The target is a nuclease from Sulfolobaceae.

Target sequence: MKLDTFTKDLANLKRKIVSYYGKSEQLESIYERLVNFHKLGLVNLNHSSLELITASYLINEGFKVHVEHEIDGKIIDIYGIKGLDIGIEVETGYVPPSFVSNQEEFLRSRIALKVSRYSNLASRFYIAVPSYYIPPIPSTLLKNNNERDEREVRDILKLIRKYHNSLDINLSSVKTAKIDGIIIINAHDLKLKIFNQEVFMKLEKFYSE

Starting minibinder sequence: MPKFNVKVFVDDVEENSGKDSNDLLGYSKENVHLFLKDLAEFGLLPEEDAKEAAKELKFDDKALQEILDKIKN

This is the structural model for those sequences.
Amino acid sequence: MKLDTFTKDLANLKRKIVSYYGKSEQLESIYERLVNFHKLGLVNLNHSSLELITASYLINEGFKVHVEHEIDGKIIDIYGIKGLDIGIEVETGYVPPSFVSNQEEFLRSRIALKVSRYSNLASRFYIAVPSYYIPPIPSTLLKNNNERDEREVRDILKLIRKYHNSLDINLSSVKTAKIDGIIIINAHDLKLKIFNQEVFMKLEKFYSE
Amino acid sequence: MPKFNVKVFVDDVEENSGKDSNDLLGYSKENVHLFLKDLAEFGLLPEEDAKEAAKELKFDDKALQEILDKIKN
């Protein structure tokens, strides 16, 4: 086989995207970057497929888009520019076998880490997930920064540190972290829906019971 | 698979509709219909819940069918 399974499957997805949105030099460049990162062992197919779909939608909306983009020593999954800049971290909901008994807490911890680490790299920040998945975002991170009391911030930092080696994350990281909403990815139709922070808080209410 | 709580949703819509000058999340009948279509399109609204919500919110058969048409495999 000339290509490994990752490269073949991602190429098939790219062809579907091109059929839907048309050719794009940006899309080709993003595809090549993801293939190169795979060769370095840095990415996996499920995550990269969502990055490619998200990038293709944003390109069609007029953004200049980068994936696996380095800013200030950090690599953010997706970085888009259209007047303002946006940062996006993809959350597939994968839980390592060693944490299955604490699955929801582990996912909350990883999301809190992503928001605290990456959210200030751009003017707007989103967590992107596959369809049918509502990410468990800690309620503290959905509040305005000035509404987060000191105990809430400490509890988030403690949650992060329970599951992650995160010496780069301190109380200020959590206090200043922001999330502007979530993105839900319809991989079948190659579409996104952005639910801003206010709408997402309502969504959690409708699905929490 | 998320479970949509139709009663909580309908109560929220009713609580926020009919307010003078204020529509906290744009709770017009039109915006609620668009929201349900969005939920359906993005895998967040099972068919049974769509039917129940449409009944409780008094959407006609055409409006319900538009929501159901967004539900995909």

All structures and binding effects described here are computed rather than measured, and may be mistaken.

## Design 1: positions 27 and 44

The pair p.Tyr27Trp and p.Leu44Ile is predicted to have no effect on binding relative to the starting binder, the first parent. Both sites lie in loops. Binder Tyr27 only grazes target Lys202, whereas the tryptophan rests against target Phe206. Ile44 keeps the leucine's contacts with target Tyr132, Ile134 and Ile184 and its backbone hydrogen bond to Tyr207, and adds packing with Leu203 and Tyr207. The extra contacts bring no evident advantage, and the parent stays.

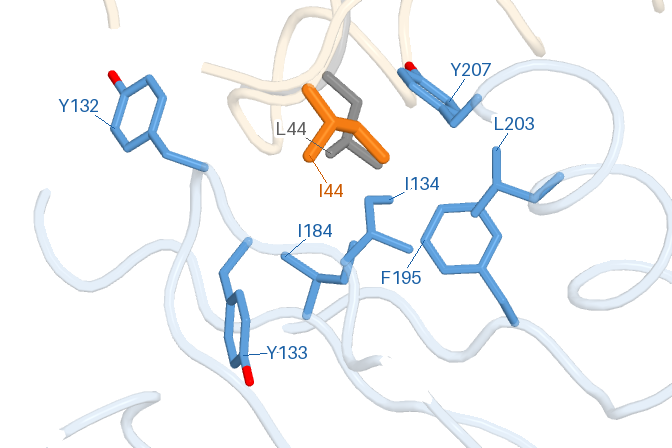
Replacement p.Leu44Ile (old side chain gray, new orange) among target residues (blue) including Tyr132, Ile134, Ile184 and Tyr207. Throughout, dashed lines are the polar contacts of just the one model drawn; the description keeps to bonds found in a majority of the models.

## Design 2: positions 12 and 25

For p.Asp12Tyr with p.Leu25Ile, the computed effect is neutral. In binder helix 1, Asp12 forms salt bridges with target Lys202 and Lys205 and touches Phe206; tyrosine keeps only the Phe206 contact. Loop residue 25 shifts from Lys202 to Phe206. Binder Asp23 now pairs with Lys202, which may offset the lost bridges. Neither replacement is kept.

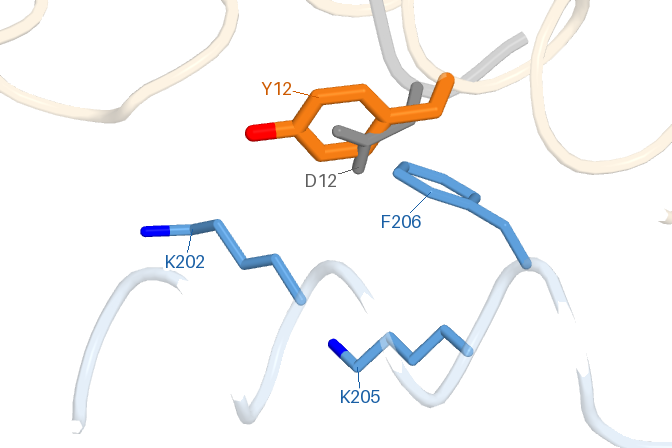
Replacement p.Asp12Tyr beside target Lys202, Lys205 and Phe206.

## Design 3: positions 39 and 41

Carrying p.Leu39Ser and p.Glu41Gln, the binder is predicted to bind far worse than the parent. In the parent's helix 2, Leu39 lies at the edge of target Phe195, Leu203 and Tyr207, while Glu41 forms a salt bridge with target Lys191. The variant cannot be placed reliably, so its contacts are unknown. A small, polar serine may leave a hydrophobic space unfilled, although the glutamine also removes a charge. Both are discarded.

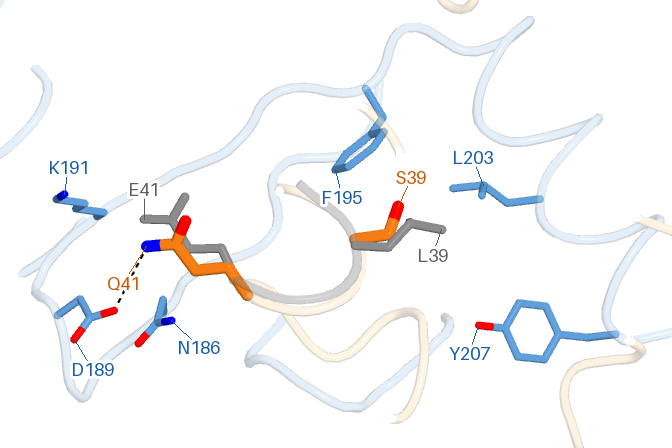
Replacements p.Leu39Ser and p.Glu41Gln with target Asn186, Asp189, Lys191, Phe195, Leu203 and Tyr207.

## Design 4: positions 2 and 34

Introduced together, p.Pro2Lys and p.Leu34Asn give a modelled affinity that is conserved. In the binder's N-terminal loop, Pro2 sits against target Tyr132 and Tyr207. Lysine keeps Tyr207 and trades Tyr132 for a salt bridge with target Glu104, plausibly an even exchange. Position 34, in helix 2, makes no lasting target contact in either form. The parent is unchanged.

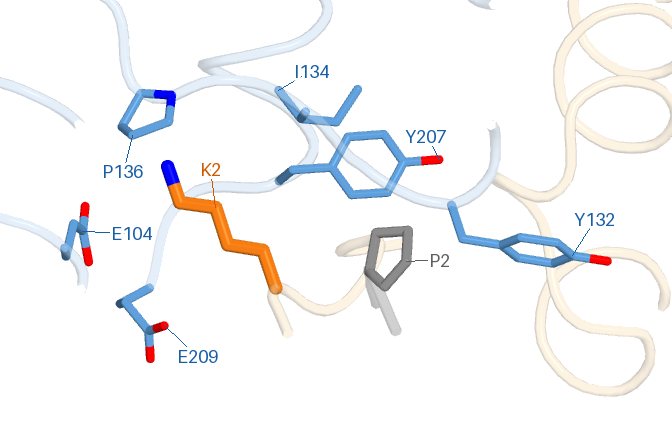
Replacement p.Pro2Lys near target Glu104, Tyr132 and Tyr207.

## Design 5: positions 4 and 41

The bottom line on p.Phe4Tyr with p.Glu41Arg is much poorer predicted binding. Binder Phe4, in the N-terminal loop, normally lies against target Phe206 and Tyr207, where an added hydroxyl may be hard to accommodate. Arginine at 41 would put a positive charge near target Lys191, the glutamate's former partner. With no dependable model of the complex, either explanation remains possible, and the pair is dropped.

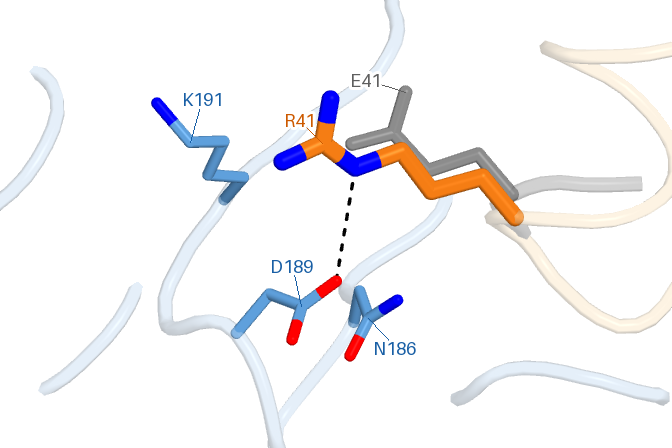
Replacement p.Glu41Arg near target Asn186, Asp189 and Lys191.

## Design 6: positions 3 and 4

If p.Lys3Ile and p.Phe4Asn are tested together, they are expected to come out far behind the parent. Binder Lys3 only brushes target Phe206 and Tyr207, whereas Phe4 is seated against both rings. The variant's binding mode is unresolved, but exchanging that hydrophobic side chain for a small amide seems the likelier cause. The parent is retained.

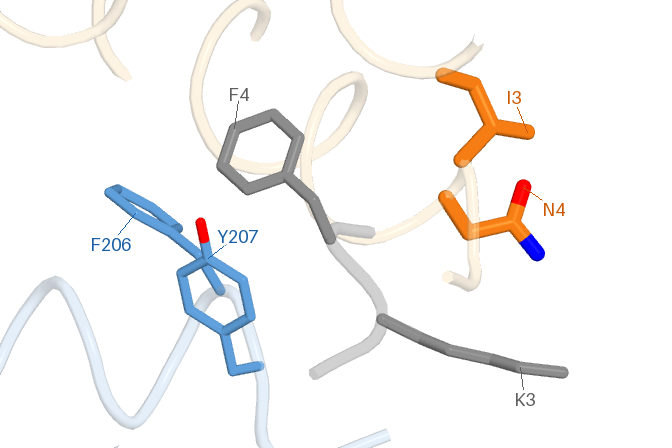
Replacements p.Lys3Ile and p.Phe4Asn beside target Phe206 and Tyr207, with the variant laid onto the parent's pose.

## Design 7: positions 42 and 44

Together, p.Phe42Asn and p.Leu44Phe greatly weaken predicted binding. Binder Phe42, in helix 2, lies across target strand residues Ile184, Asn186, Lys191, Leu192 and Lys193, and its backbone hydrogen-bonds to that of Tyr132. Asparagine could hardly cover the same surface, and a ring at 44 may crowd the space that leucine fills beside target Tyr132, Ile134 and Ile184. No credible complex emerges to check either idea, and neither replacement survives.

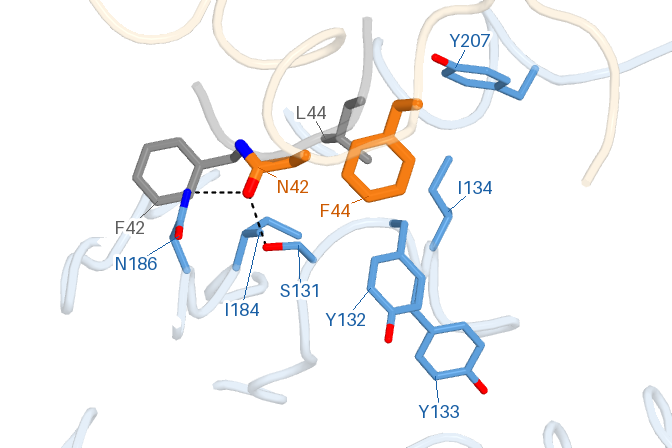
Replacements p.Phe42Asn and p.Leu44Phe with target Tyr132, Ile134, Ile184, Asn186 and Tyr207.

## Design 8: positions 9 and 12

For p.Phe9Met with p.Asp12Gly, both in helix 1, the computed effect is strongly unfavorable. Met9 still meets target Phe206, but Gly12 gives up that ring and both salt bridges. Binder Val8 also loses target Lys205, and binder Leu44 loses Tyr132. Unlike tyrosine at 12, glycine offers no packing surface and tends to loosen a helix. This may explain the decline, though the methionine could contribute. The parent stays.

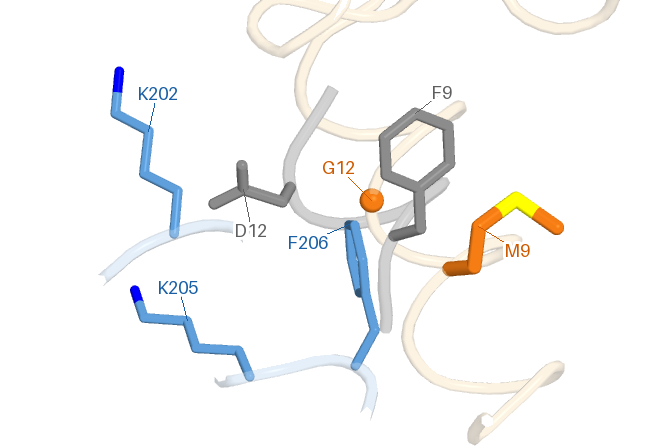
Replacements p.Phe9Met and p.Asp12Gly facing target Lys202, Lys205 and Phe206.

## Design 9: positions 12 and 24

Carrying p.Asp12Glu and p.Leu24Gly, the binder is predicted to bind better than the parent. Glu12 preserves the salt bridges to target Lys202 and Lys205 and the contact with Phe206. Loop residue 24 stays peripheral, skimming target Glu198 before and both Glu198 and Val199 after. The longer acid may reach the lysines more comfortably, or glycine may relax the loop; the nearly unchanged contacts do not say which. This design becomes the parent.

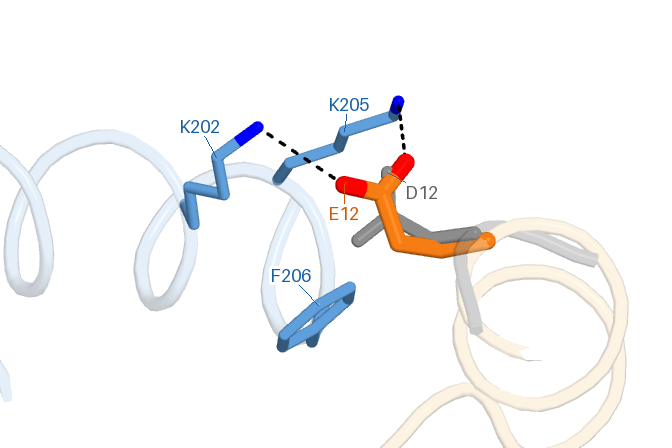
Replacement p.Asp12Glu facing target Lys202, Lys205 and Phe206.

## Design 10: positions 35 and 42

Introduced into helix 2, p.Phe35Leu and p.Phe42Met give a modelled affinity that is compromised. Binder Phe35 presses against target Leu203 and Phe206, which leucine scarcely reaches. Met42 touches the same strand residues as phenylalanine, though perhaps less snugly. Some contacts form elsewhere, but binder Glu12 loses its bridge to target Lys202. The two rings appear to fill this surface better than their substitutes, and both remain in the parent.

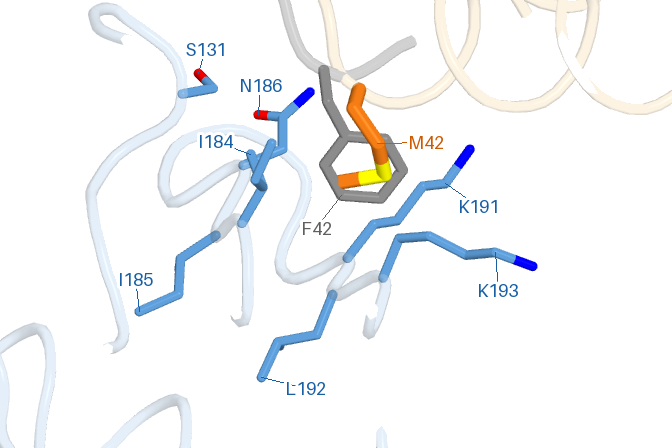
Replacement p.Phe42Met against target Ile184, Asn186, Lys191, Leu192 and Lys193.

## Design 11: positions 4 and 42

The bottom line on p.Phe4Tyr with p.Phe42Leu is far poorer predicted binding. The variant has no well-defined position on the target. Tyrosine again brings a hydroxyl toward target Phe206 and Tyr207, while leucine offers less surface to the strands around target Ile184 and Lys193. Both positions have figured in earlier losses, always with a second replacement, so their shares cannot be separated. The pair is set aside.

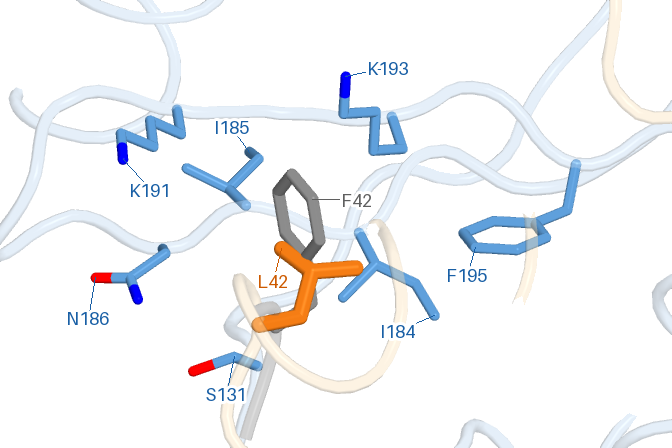
Replacement p.Phe42Leu near target Ile184, Asn186, Lys191 and Lys193.

## Design 12: positions 4 and 41

If p.Phe4Leu and p.Glu41Gln are tested together, they are expected to come out ahead of the parent. Binder Leu4 maintains contact with target Phe206 and Tyr207, so a ring seems unnecessary there. Glu41 pairs with target Lys191 but also sits close to the like charge of Asp189. Glutamine gives up the salt bridge, hydrogen-bonds to Asp189 instead and keeps the backbone hydrogen bond to Asn186.

Relief of repulsion is a plausible benefit, though the leucine may share the credit. The tolerance of glutamine here also points toward p.Leu39Ser as the liability in design 3. Both replacements enter the new parent.

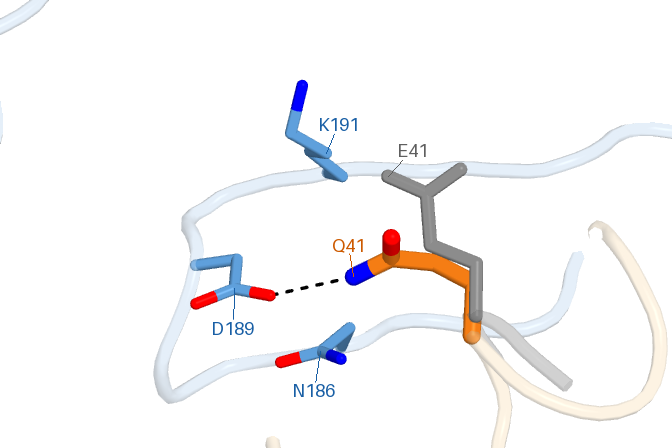
Replacement p.Glu41Gln beside target Asn186, Asp189 and Lys191.

## Design 13: positions 2 and 31

The pair p.Pro2Lys and p.Asn31Glu sharply weakens predicted binding. Binder Lys2 keeps target Tyr207 and exchanges Tyr132 for Ile134, without the Glu104 salt bridge seen in design 4. Position 31, in helix 2, stays clear of the target. The proline's loss may be uncompensated this time, but the contacts do not account for so large a drop. Neither replacement is adopted.

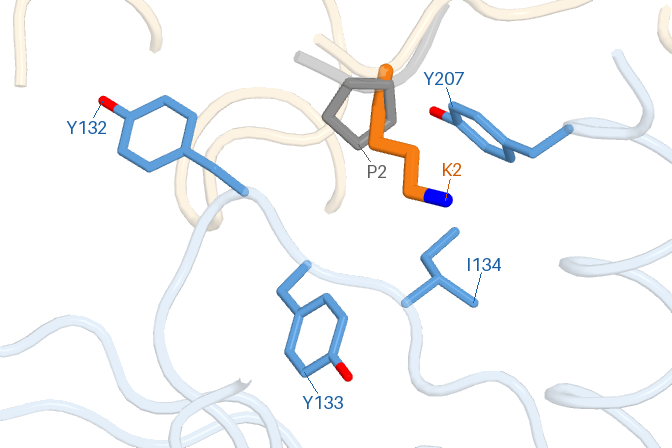
Replacement p.Pro2Lys near target Tyr132, Ile134 and Tyr207.

## Design 14: positions 2 and 58

For p.Pro2Lys with p.Lys58Gly, the computed effect is highly unfavorable. Binder Lys2 retains only target Tyr207, again without a salt bridge, and binder Asp23 loses a backbone hydrogen bond to target Asn196. Loop position 58 has no persistent target contact before or after, although glycine could make the binder more flexible. Two losses with lysine suggest, without proving, that this parent prefers proline at 2. The parent stands.

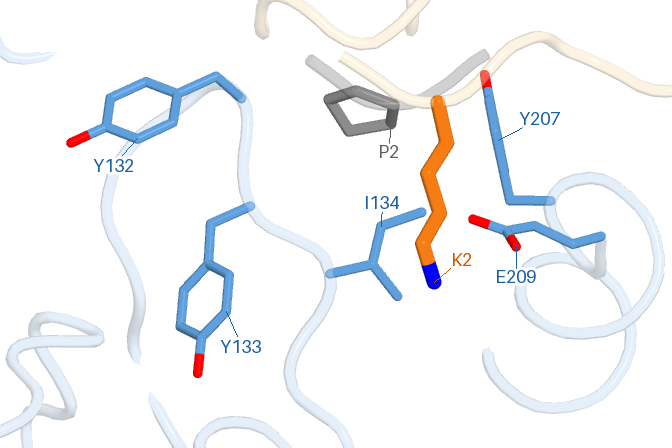
Replacement p.Pro2Lys with target Tyr132, Ile134, Tyr207 and Glu209.

## Design 15: positions 22 and 29

Carrying p.Asn22Lys and p.Lys29Pro, the binder is predicted to bind much worse than the parent. Neither loop position 22 nor position 29 in helix 2 engages the target in either form. Binder Asp23 again loses its hydrogen bond to target Asn196, while binder Leu25 and Phe35 gain contacts with Lys202 and Val199, respectively. Proline may distort the helix and adjoining loop, but the contacts leave the size of the loss unexplained. Both are discarded.

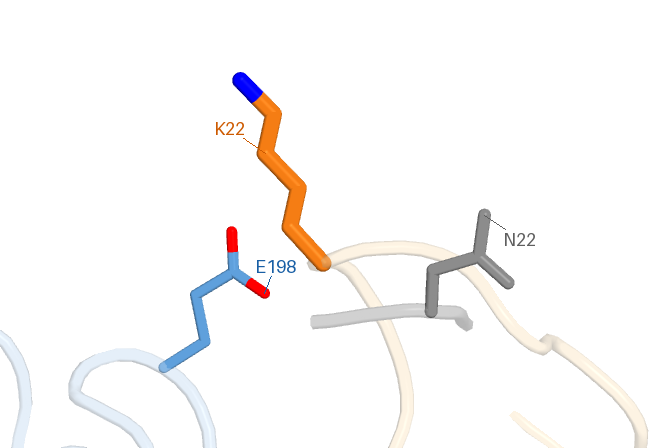
Replacement p.Asn22Lys with target Glu198, the parent laid onto the new pose.

## The final binder

The best binder is design 12, which carries p.Phe4Leu, p.Asp12Glu, p.Leu24Gly and p.Glu41Gln. It is predicted to bind far better than the starting design, through a confidently modelled interface.

Final sequence: MPKLNVKVFVDEVEENSGKDSNDGLGYSKENVHLFLKDLAQFGLLPEEDAKEAAKELKFDDKALQEILDKIKN

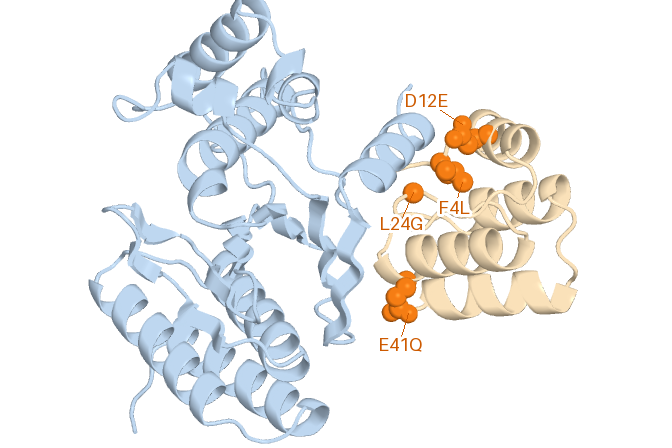
The final complex, with the target pale blue, the binder pale orange and the replaced side chains as orange spheres.

The predictions favor hydrophobic cover for target Leu203, Phe206 and Tyr207, supplied by binder Pro2, Leu4, Val8, Phe9, Leu25 and Phe35. They also favor phenylalanine at binder position 42, spread over the target strands, and leucine or isoleucine at 44, beside target Tyr132 and Ile134. Among the polar contacts, they favor glutamate at 12 for target Lys202 and Lys205, and neutral glutamine at 41 for Asp189. Binder Asp38 pairs with target Lys193 but is never varied.

Since every replacement comes paired with another, the cautions are provisional. The predictions argue against polar side chains at binder positions 4 and 39, smaller ones at 35 and 42, a ring at 44, arginine at 41 and, in the final binder, lysine at 2. They also discourage glycine or proline in the contacting helices, even at a position that does not itself touch the target.